Fitting a nanobody to a thioredoxin domain

A tryptophan sits in a loop just ahead of the two closely spaced cysteines of our target, a thioredoxin domain-containing protein from the Terrabacteria group. Its broad indole ring has hydrophobic and acidic neighbours.

The target sequence: MKIIKISALWCPACLITNKAIDKIKEEQNIEVENLDYDFDEDEVKKYNVGTTLPVLIFMDQDKELFRLIGEKNYEEIMKAVGDVK

The starting nanobody: QVQLVESGGGSVQAGGSLRLSCAASGRTSSILSVAWFRQAPGKERENVAVIIIESGRTYYAESVKGRFTISRDNAKNTVYLQMNSLKPEDTAVYYCAAVVLIGDSEHSGYFTRYWGQGTQVTVSS

Co-folded model of the target and the binder:
């Protein structure tokens, strides 16, 4: 399982999600790829990100399983991780 | 609503310089970032440079680093692209685009991107 995190420097909700995902990444030994909406535009456009950040995309190899959209705390992300495992 | 108008394009010989302007009007206080993109005939549009409005942080595509500089004049709601040491491969239509915050009752930033009409840059050898 791999998580793609799409965020932006102008996005306050991304700060909360970043903190939670960093903790979960270390605790669960999960690969997380970080993309910036502005600086990584060439990669981000491939995921058809809508009008809300942050976005967490749960991947099985190259296949998207589902995505979480908007601010997420530790408990919300951990629930999604549990649903995959 | 935000409107973007590019200007400053034209023809120049290789090694020359041009300065593009992206003038913003409308709800300009809602602009979060401004980027320059370019599209050459038969190619996909590519990101050239970005500036984050609040922080002033910038990004440049590797192909233009050291030659192009993005900057902002807050008083005029205008973002510039200074293009130096121009090469024939810089020939393209240049677009500015702005990421704009739209009100969202769901607590997260709700945004969209607005595009200018583009300005032609032609660099001859």
């Amino acid at each position: 399982m791999k998580i793609i995190k799409i965020s932006a420097l102008w996005c306050p909700a991304c700060l909360i999600t970043n903190k939670a995902i960093d903790k979960i990444k270390e605790e669960q030994n999960i690969e997380v790829e970080n993309l910036d909406y502005d600086f990584d535009e060439d990669e981000v456009k491939k995921y058809n990100v809508g009008t809300t950040l942050p976005v967490l995309i749960f991947m099985d190899q190259d296949k998207e399983l589902f995505r979480l959209i908007g601010e997420k705390n530790y408990e919300e992300i951990m629930k999604a991780v549990g649903d995959v495992k | 609503q935000v409107q973007l108008v590019e200007s400053g394009g034209g023809s120049v010989q290789a090694g020359g310089s041009l300065r593009l302007s992206c003038a913003a009007s409308g709800r300009t206080s809602s602009i979060l970032s401004v980027a320059w993109f370019r599209q050459a005939p038969g190619k996909e549009r590519e990101n050239v440079a970005v500036i984050i409005i609040e922080s002033g942080r910038t990004y440049y595509a590797e192909s233009v680093k050291g030659r192009f500089t993005i900057s902002r004049d807050n008083a005029k709601n205008t973002v510039y692209l200074q293009m130096n040491s121009l090469k024939p491969e810089d020939t393209a239509v240049y677009y500015c685009a702005a990421v704009v915050l739209i009100g969202d009752s769901e607590h997260s930033g709700y945004f969209t991107r607005y595009w200018g009409q583009g300005t032609q840059v032609t660099v001859s050898s």

Numbering runs sequentially along each chain, without an antibody scheme. All structures and binding effects here are computed rather than measured, and may be mistaken. Each mutant is made from the current lead, the best design so far, and compared with it.

What Ile52Tyr, Gly109Asn and Tyr110Asn are predicted to do to binding is reduce it. In CDR2, the new tyrosine reaches the target's Leu9 and Trp10 but gives up isoleucine's contact with Phe39. Both CDR3 asparagines only graze the target's Thr51 and Thr52. No single cause stands out.

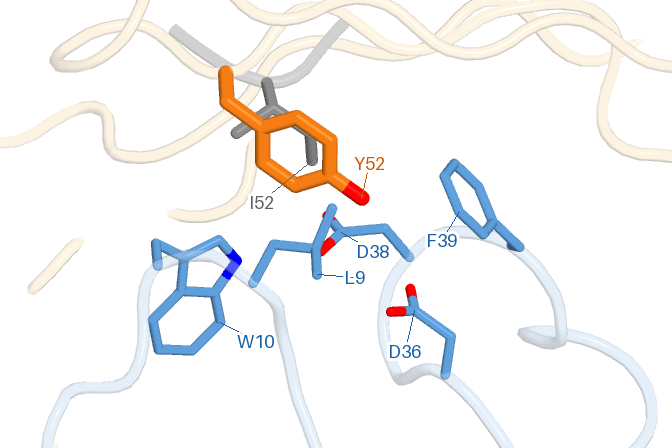
Ile52Tyr near Leu9, Trp10, Asp38 and Phe39, with the old side chain gray, the new one orange and target residues blue. Only one of the repeated predictions is pictured each time, with dashes for its possible hydrogen bonds; the text counts only contacts that most of the models share.

With Leu32Ala, Gly109Pro and Phe111Tyr, predicted binding suffers badly, and no reliable pose emerges. In the lead, CDR1's Leu32 lies against the target's Trp10, while CDR3's Phe111 nestles among Trp10, Tyr37 and Thr51 to Leu53 and makes a backbone hydrogen bond with Thr51. Lost packing, a stiffened loop or the added hydroxyl could each be responsible.

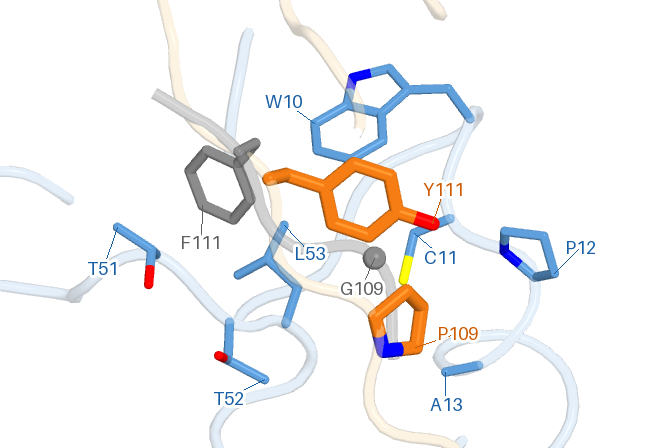
Phe111Tyr and Gly109Pro beside the target's Trp10, Pro12 and Thr51 to Leu53.

Given Ser33Gly and Tyr110Ser, the nanobody is expected to bind more readily. CDR1 loses a hydrogen bond to the target's Asp38, but in CDR3 a tyrosine that hardly met the target becomes a serine hydrogen-bonded to Thr52. A short polar group plausibly suits this loop, though neither substitution is tested alone. Both carry forward into the new lead.

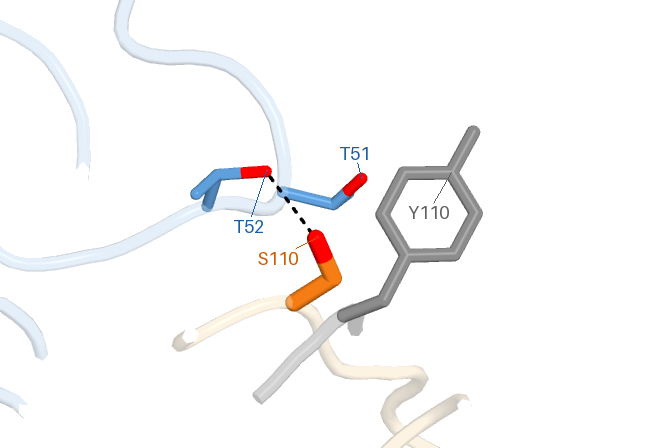
Tyr110Ser beside the target's Thr51 and Thr52.

The Leu32Tyr substitution hurts predicted binding. Leucine now rests on the target's Pro12, as does tyrosine, but the binder's Phe111 loses touch with the target's Thr52. The bulkier ring may disturb the fit nearby.

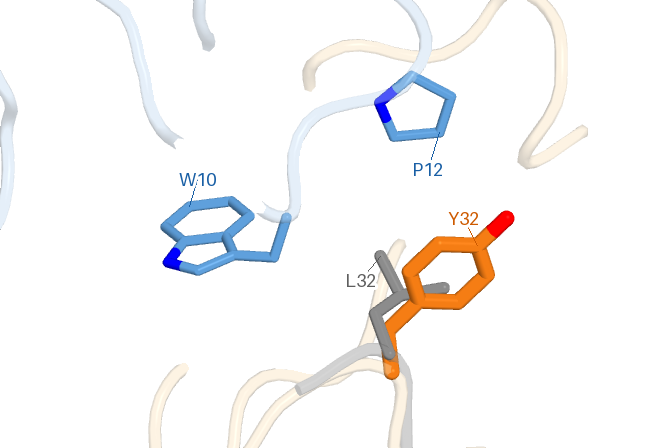
Leu32Tyr near the target's Trp10 and Pro12.

What His107Gln, Ser108Arg and Arg113Gln do in CDR3 is sharply weaken modelled binding, leaving no dependable pose. The lead's His107 hydrogen-bonds to the target's Glu71, Ser108 only brushes the surface, and Arg113 forms salt bridges with Asp38 and Glu41. Glutamine cannot supply that positive charge, which is one possible explanation.

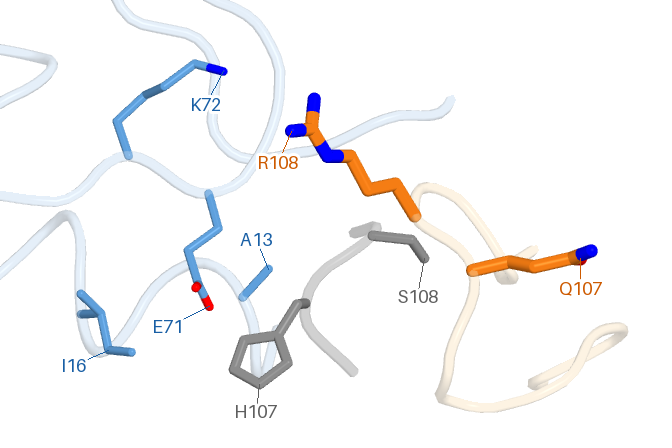
Ser108Arg and His107Gln laid onto the earlier pose, near the target's Ala13, Ile16, Glu71 and Lys72.

As for Glu106Met in CDR3, predicted binding falls steeply. Both side chains lie against the target's Pro12, so the contacts do not explain the drop.

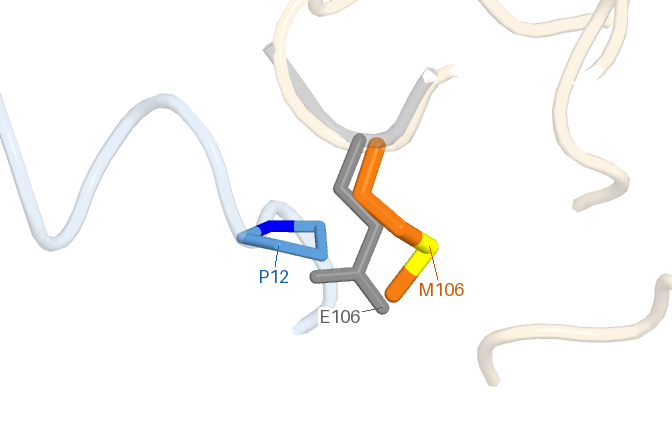
Glu106Met beside the target's Pro12.

Carrying Val99Ala, the nanobody is predicted to bind more readily. The smaller CDR3 residue still touches the target's Trp10, and the gain comes despite the loss of the salt bridge from the binder's Arg113 to Glu41. Perhaps alanine leaves the indole more room. This mutant becomes the current lead.

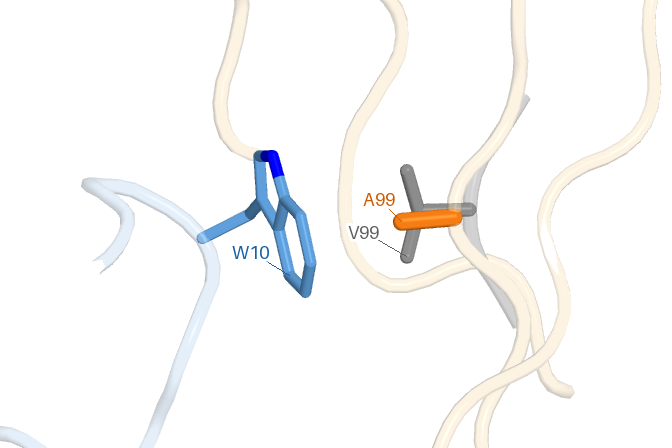
Val99Ala beside the target's Trp10.

The combination of Val50Met, Glu106Thr and Gly109Tyr greatly hurts predicted binding. In CDR2, methionine extends valine's contact with the target's Phe39 to Leu9, Trp10 and Asp38. Tyrosine keeps the backbone hydrogen bond that Gly109 now makes with the target's Leu53 and reaches Pro12 and Ala13. However, the binder's positions 32 and 106 both lose Pro12, so the added bulk may displace useful packing.

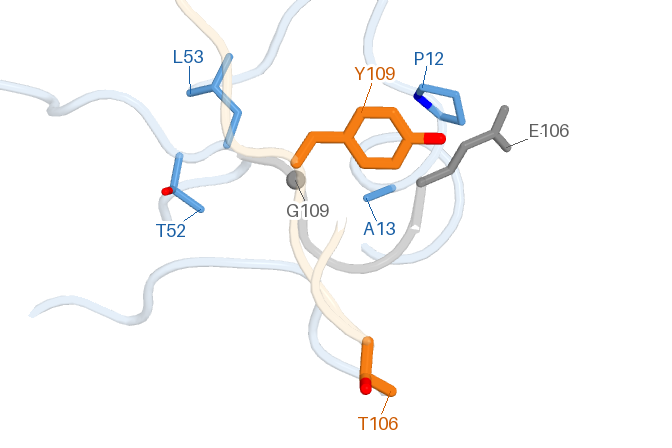
Gly109Tyr and Glu106Thr near the target's Pro12, Ala13, Thr52 and Leu53.

What Arg113Tyr does to computed binding is cut it severely. The salt bridge to the target's Asp38 disappears and the pose shifts, with tyrosine lying on Leu9 and hydrogen-bonding to the backbone of Ala8. This suggests that the charge pair helps hold the nanobody in position.

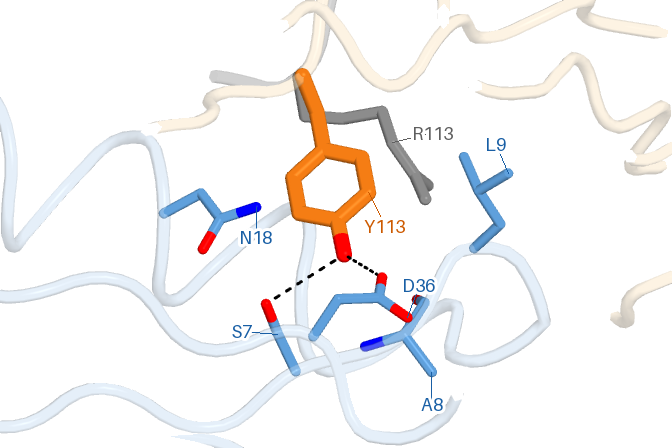
Arg113Tyr near the target's Ser7, Ala8 and Leu9, with the old binder laid onto the new pose.

With Ile52Val, Glu54Trp and Glu106Met, predicted binding improves. Valine keeps isoleucine's contacts with the target's Leu9 and Trp10, and methionine stays on Pro12. CDR2's Glu54 had no lasting contact, whereas tryptophan covers the target's Trp10, Pro12 and Leu15 and hydrogen-bonds to the Trp10 backbone. A large ring suits that hydrophobic patch and is the likeliest contributor, but it is never tested alone. All three enter the lead, including the methionine that fared badly by itself.

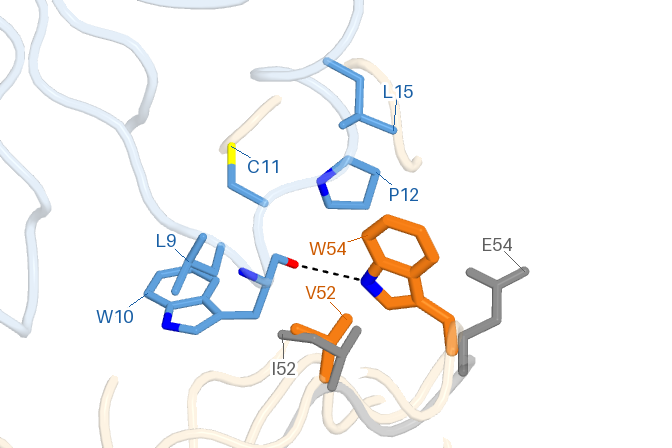
Glu54Trp and Ile52Val beside the target's Leu9, Trp10, Pro12 and Leu15.

Bearing Ser110Asp, the nanobody is expected to bind far less readily, and has no convincing pose. Serine's hydroxyl was hydrogen-bonded to the target's Thr52. Aspartate cannot donate such a bond, and its charge may be costly to bury here.

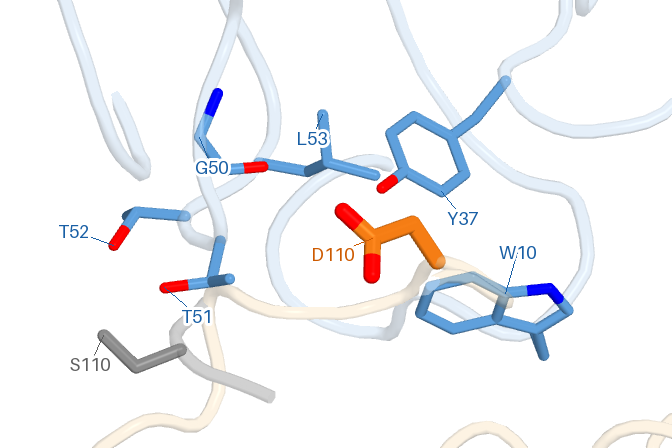
Ser110Asp laid onto the earlier pose, near the target's Gly50 to Leu53.

The set of Leu32Met, Met106Phe and Gly109Asn hurts modelled binding. Positions 32 and 106 keep their partners. Asparagine retains the backbone bond to the target's Leu53, adds one to the Glu71 backbone and touches Ala13 and Gly70, but the binder's His107 stops packing against Glu71. The newcomer may be crowding its neighbour.

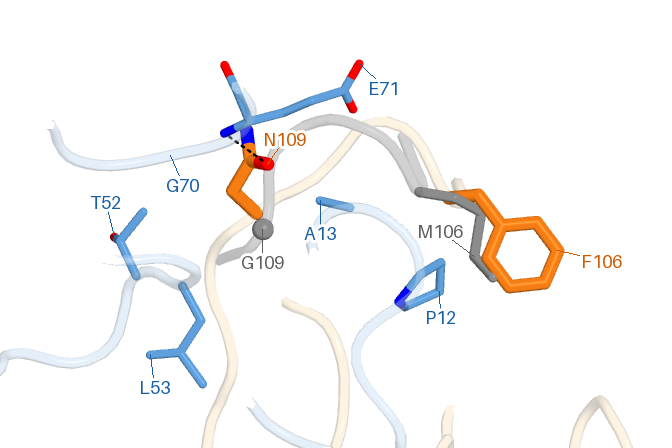
Gly109Asn and Met106Phe near the target's Pro12, Ala13, Leu53, Gly70 and Glu71.

What Val52Leu and Phe111Leu are predicted to do is weaken binding drastically, with no trustworthy pose remaining. Val52 sat on the target's Leu9 and Trp10, and Phe111 among Trp10, Tyr37, Thr51 and Leu53. Leucine may fill that pocket less well than a flat ring, although the CDR2 substitution could also matter.

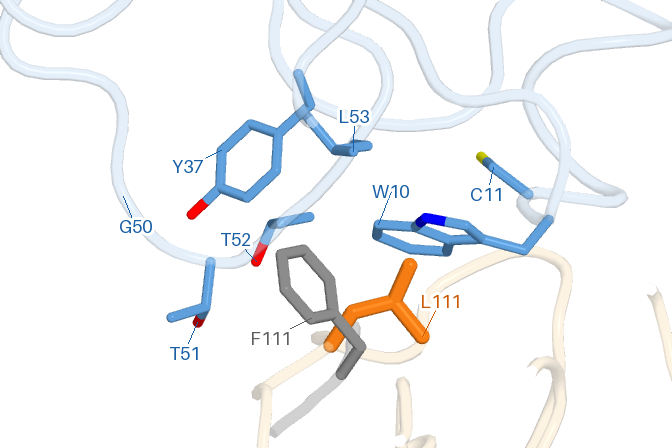
Phe111Leu among the target's Trp10, Tyr37, Thr51 and Leu53.

In the case of Leu32Glu, Ala99Val and Arg113Tyr, predicted binding suffers heavily and the pose is uncertain. The mutant puts a charge where leucine met the target's Trp10 and Pro12, restores the less favored valine beside Trp10, and removes the arginine that paired with Asp38. All three may contribute.

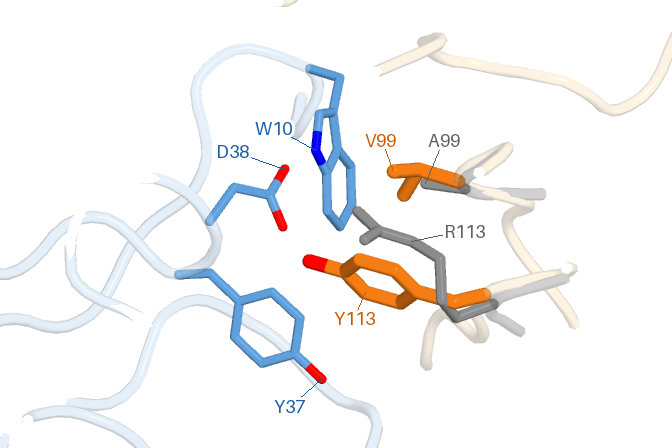
Arg113Tyr and Ala99Val laid onto the earlier pose, near the target's Trp10, Tyr37 and Asp38.

With Ser108Thr, Gly109Glu and Ser110Phe, the nanobody is expected to bind much less readily, and no pose is credible. In the lead, these small residues run along the target's Thr52 and Leu53, with two of them making hydrogen bonds. Larger side chains may prevent that close approach, and phenylalanine lacks serine's hydroxyl.

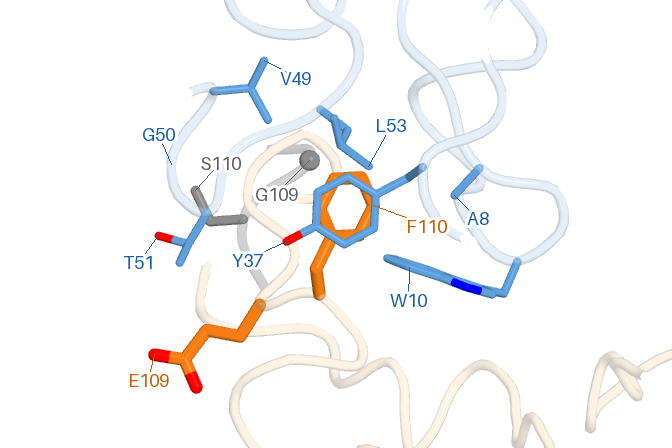
Ser110Phe and Gly109Glu laid onto the earlier pose, near the target's Trp10, Tyr37, Thr51 and Leu53.

The trio of Tyr59Met, Gly109Ile and Phe111Thr badly hurts predicted binding. In CDR2, methionine keeps tyrosine's contacts with the target's Leu9 and Phe39. Isoleucine reaches the target's Cys11 and Pro12, while the binder's Leu32 loses Pro12. Both CDR3 backbone bonds survive, but threonine packs only against Trp10, so an underfilled pocket is a plausible cause.

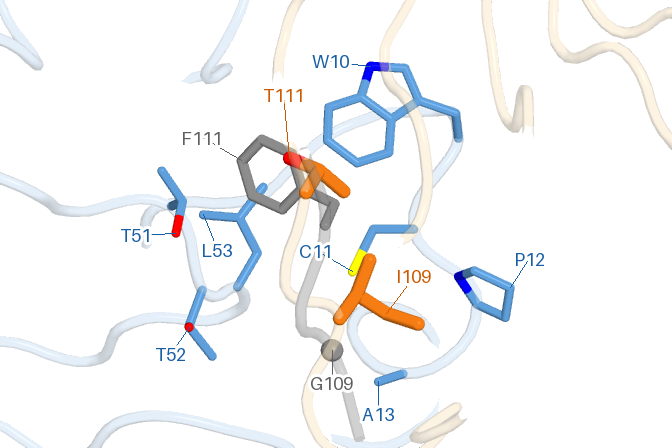
Gly109Ile and Phe111Thr near the target's Trp10, Cys11, Pro12, Thr51 and Leu53.

What Tyr59Phe does to predicted binding is essentially nothing. Either ring lies against the target's Leu9 and Phe39, suggesting that the hydroxyl adds little. The lead keeps its tyrosine.

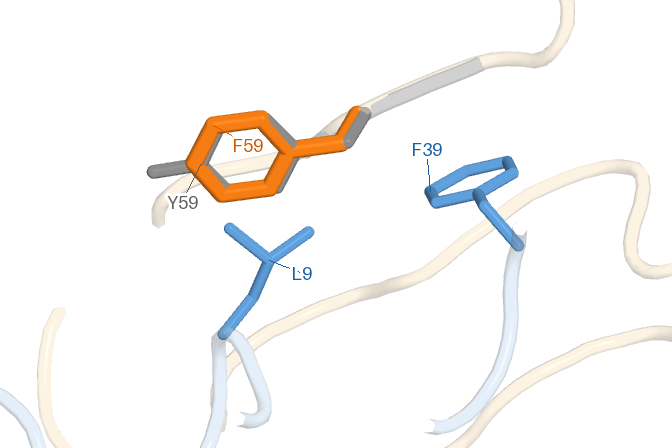
Tyr59Phe beside the target's Leu9 and Phe39.

The best design overall carries Ser33Gly, Ile52Val, Glu54Trp, Val99Ala, Glu106Met and Tyr110Ser. It is predicted to bind far better than the starting nanobody, through a confidently modelled interface.

Its sequence: QVQLVESGGGSVQAGGSLRLSCAASGRTSSILGVAWFRQAPGKERENVAVIVIWSGRTYYAESVKGRFTISRDNAKNTVYLQMNSLKPEDTAVYYCAAAVLIGDSMHSGSFTRYWGQGTQVTVSS

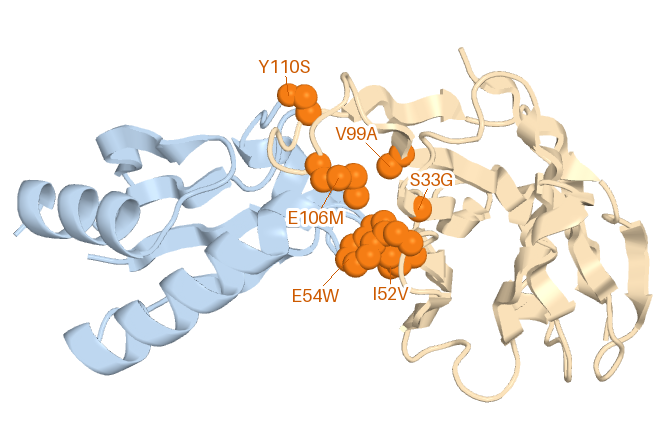
The final complex, with the target pale blue, the binder pale orange and side chains that differ from the start as orange spheres.

The predictions favor a binder that surrounds the target's Trp10 with well-fitted hydrophobic groups: leucine at 32, valine at 52, a small alanine at 99, phenylalanine at 111 and a tryptophan at 54 that also covers Pro12 and Leu15. At 59, either tyrosine or phenylalanine suits the target's Leu9 and Phe39.

They also favor a compact CDR3 along the target's Thr51 to Leu53, with backbone hydrogen bonds from Gly109 and Phe111 and a small hydroxyl side chain at 110. The binder's Arg113 supplies a positive charge for the target's Asp38, and His107 a hydrogen bond for Glu71.

The clearest things the predictions discourage are aspartate at 110, tyrosine at 32 or 113, and methionine at 106 without its accompanying substitutions. Every mutant replacing Gly109 or Phe111 also fares worse, though always with other changes present. Extra contacts alone do not make a better design, especially when they come at the expense of existing packing.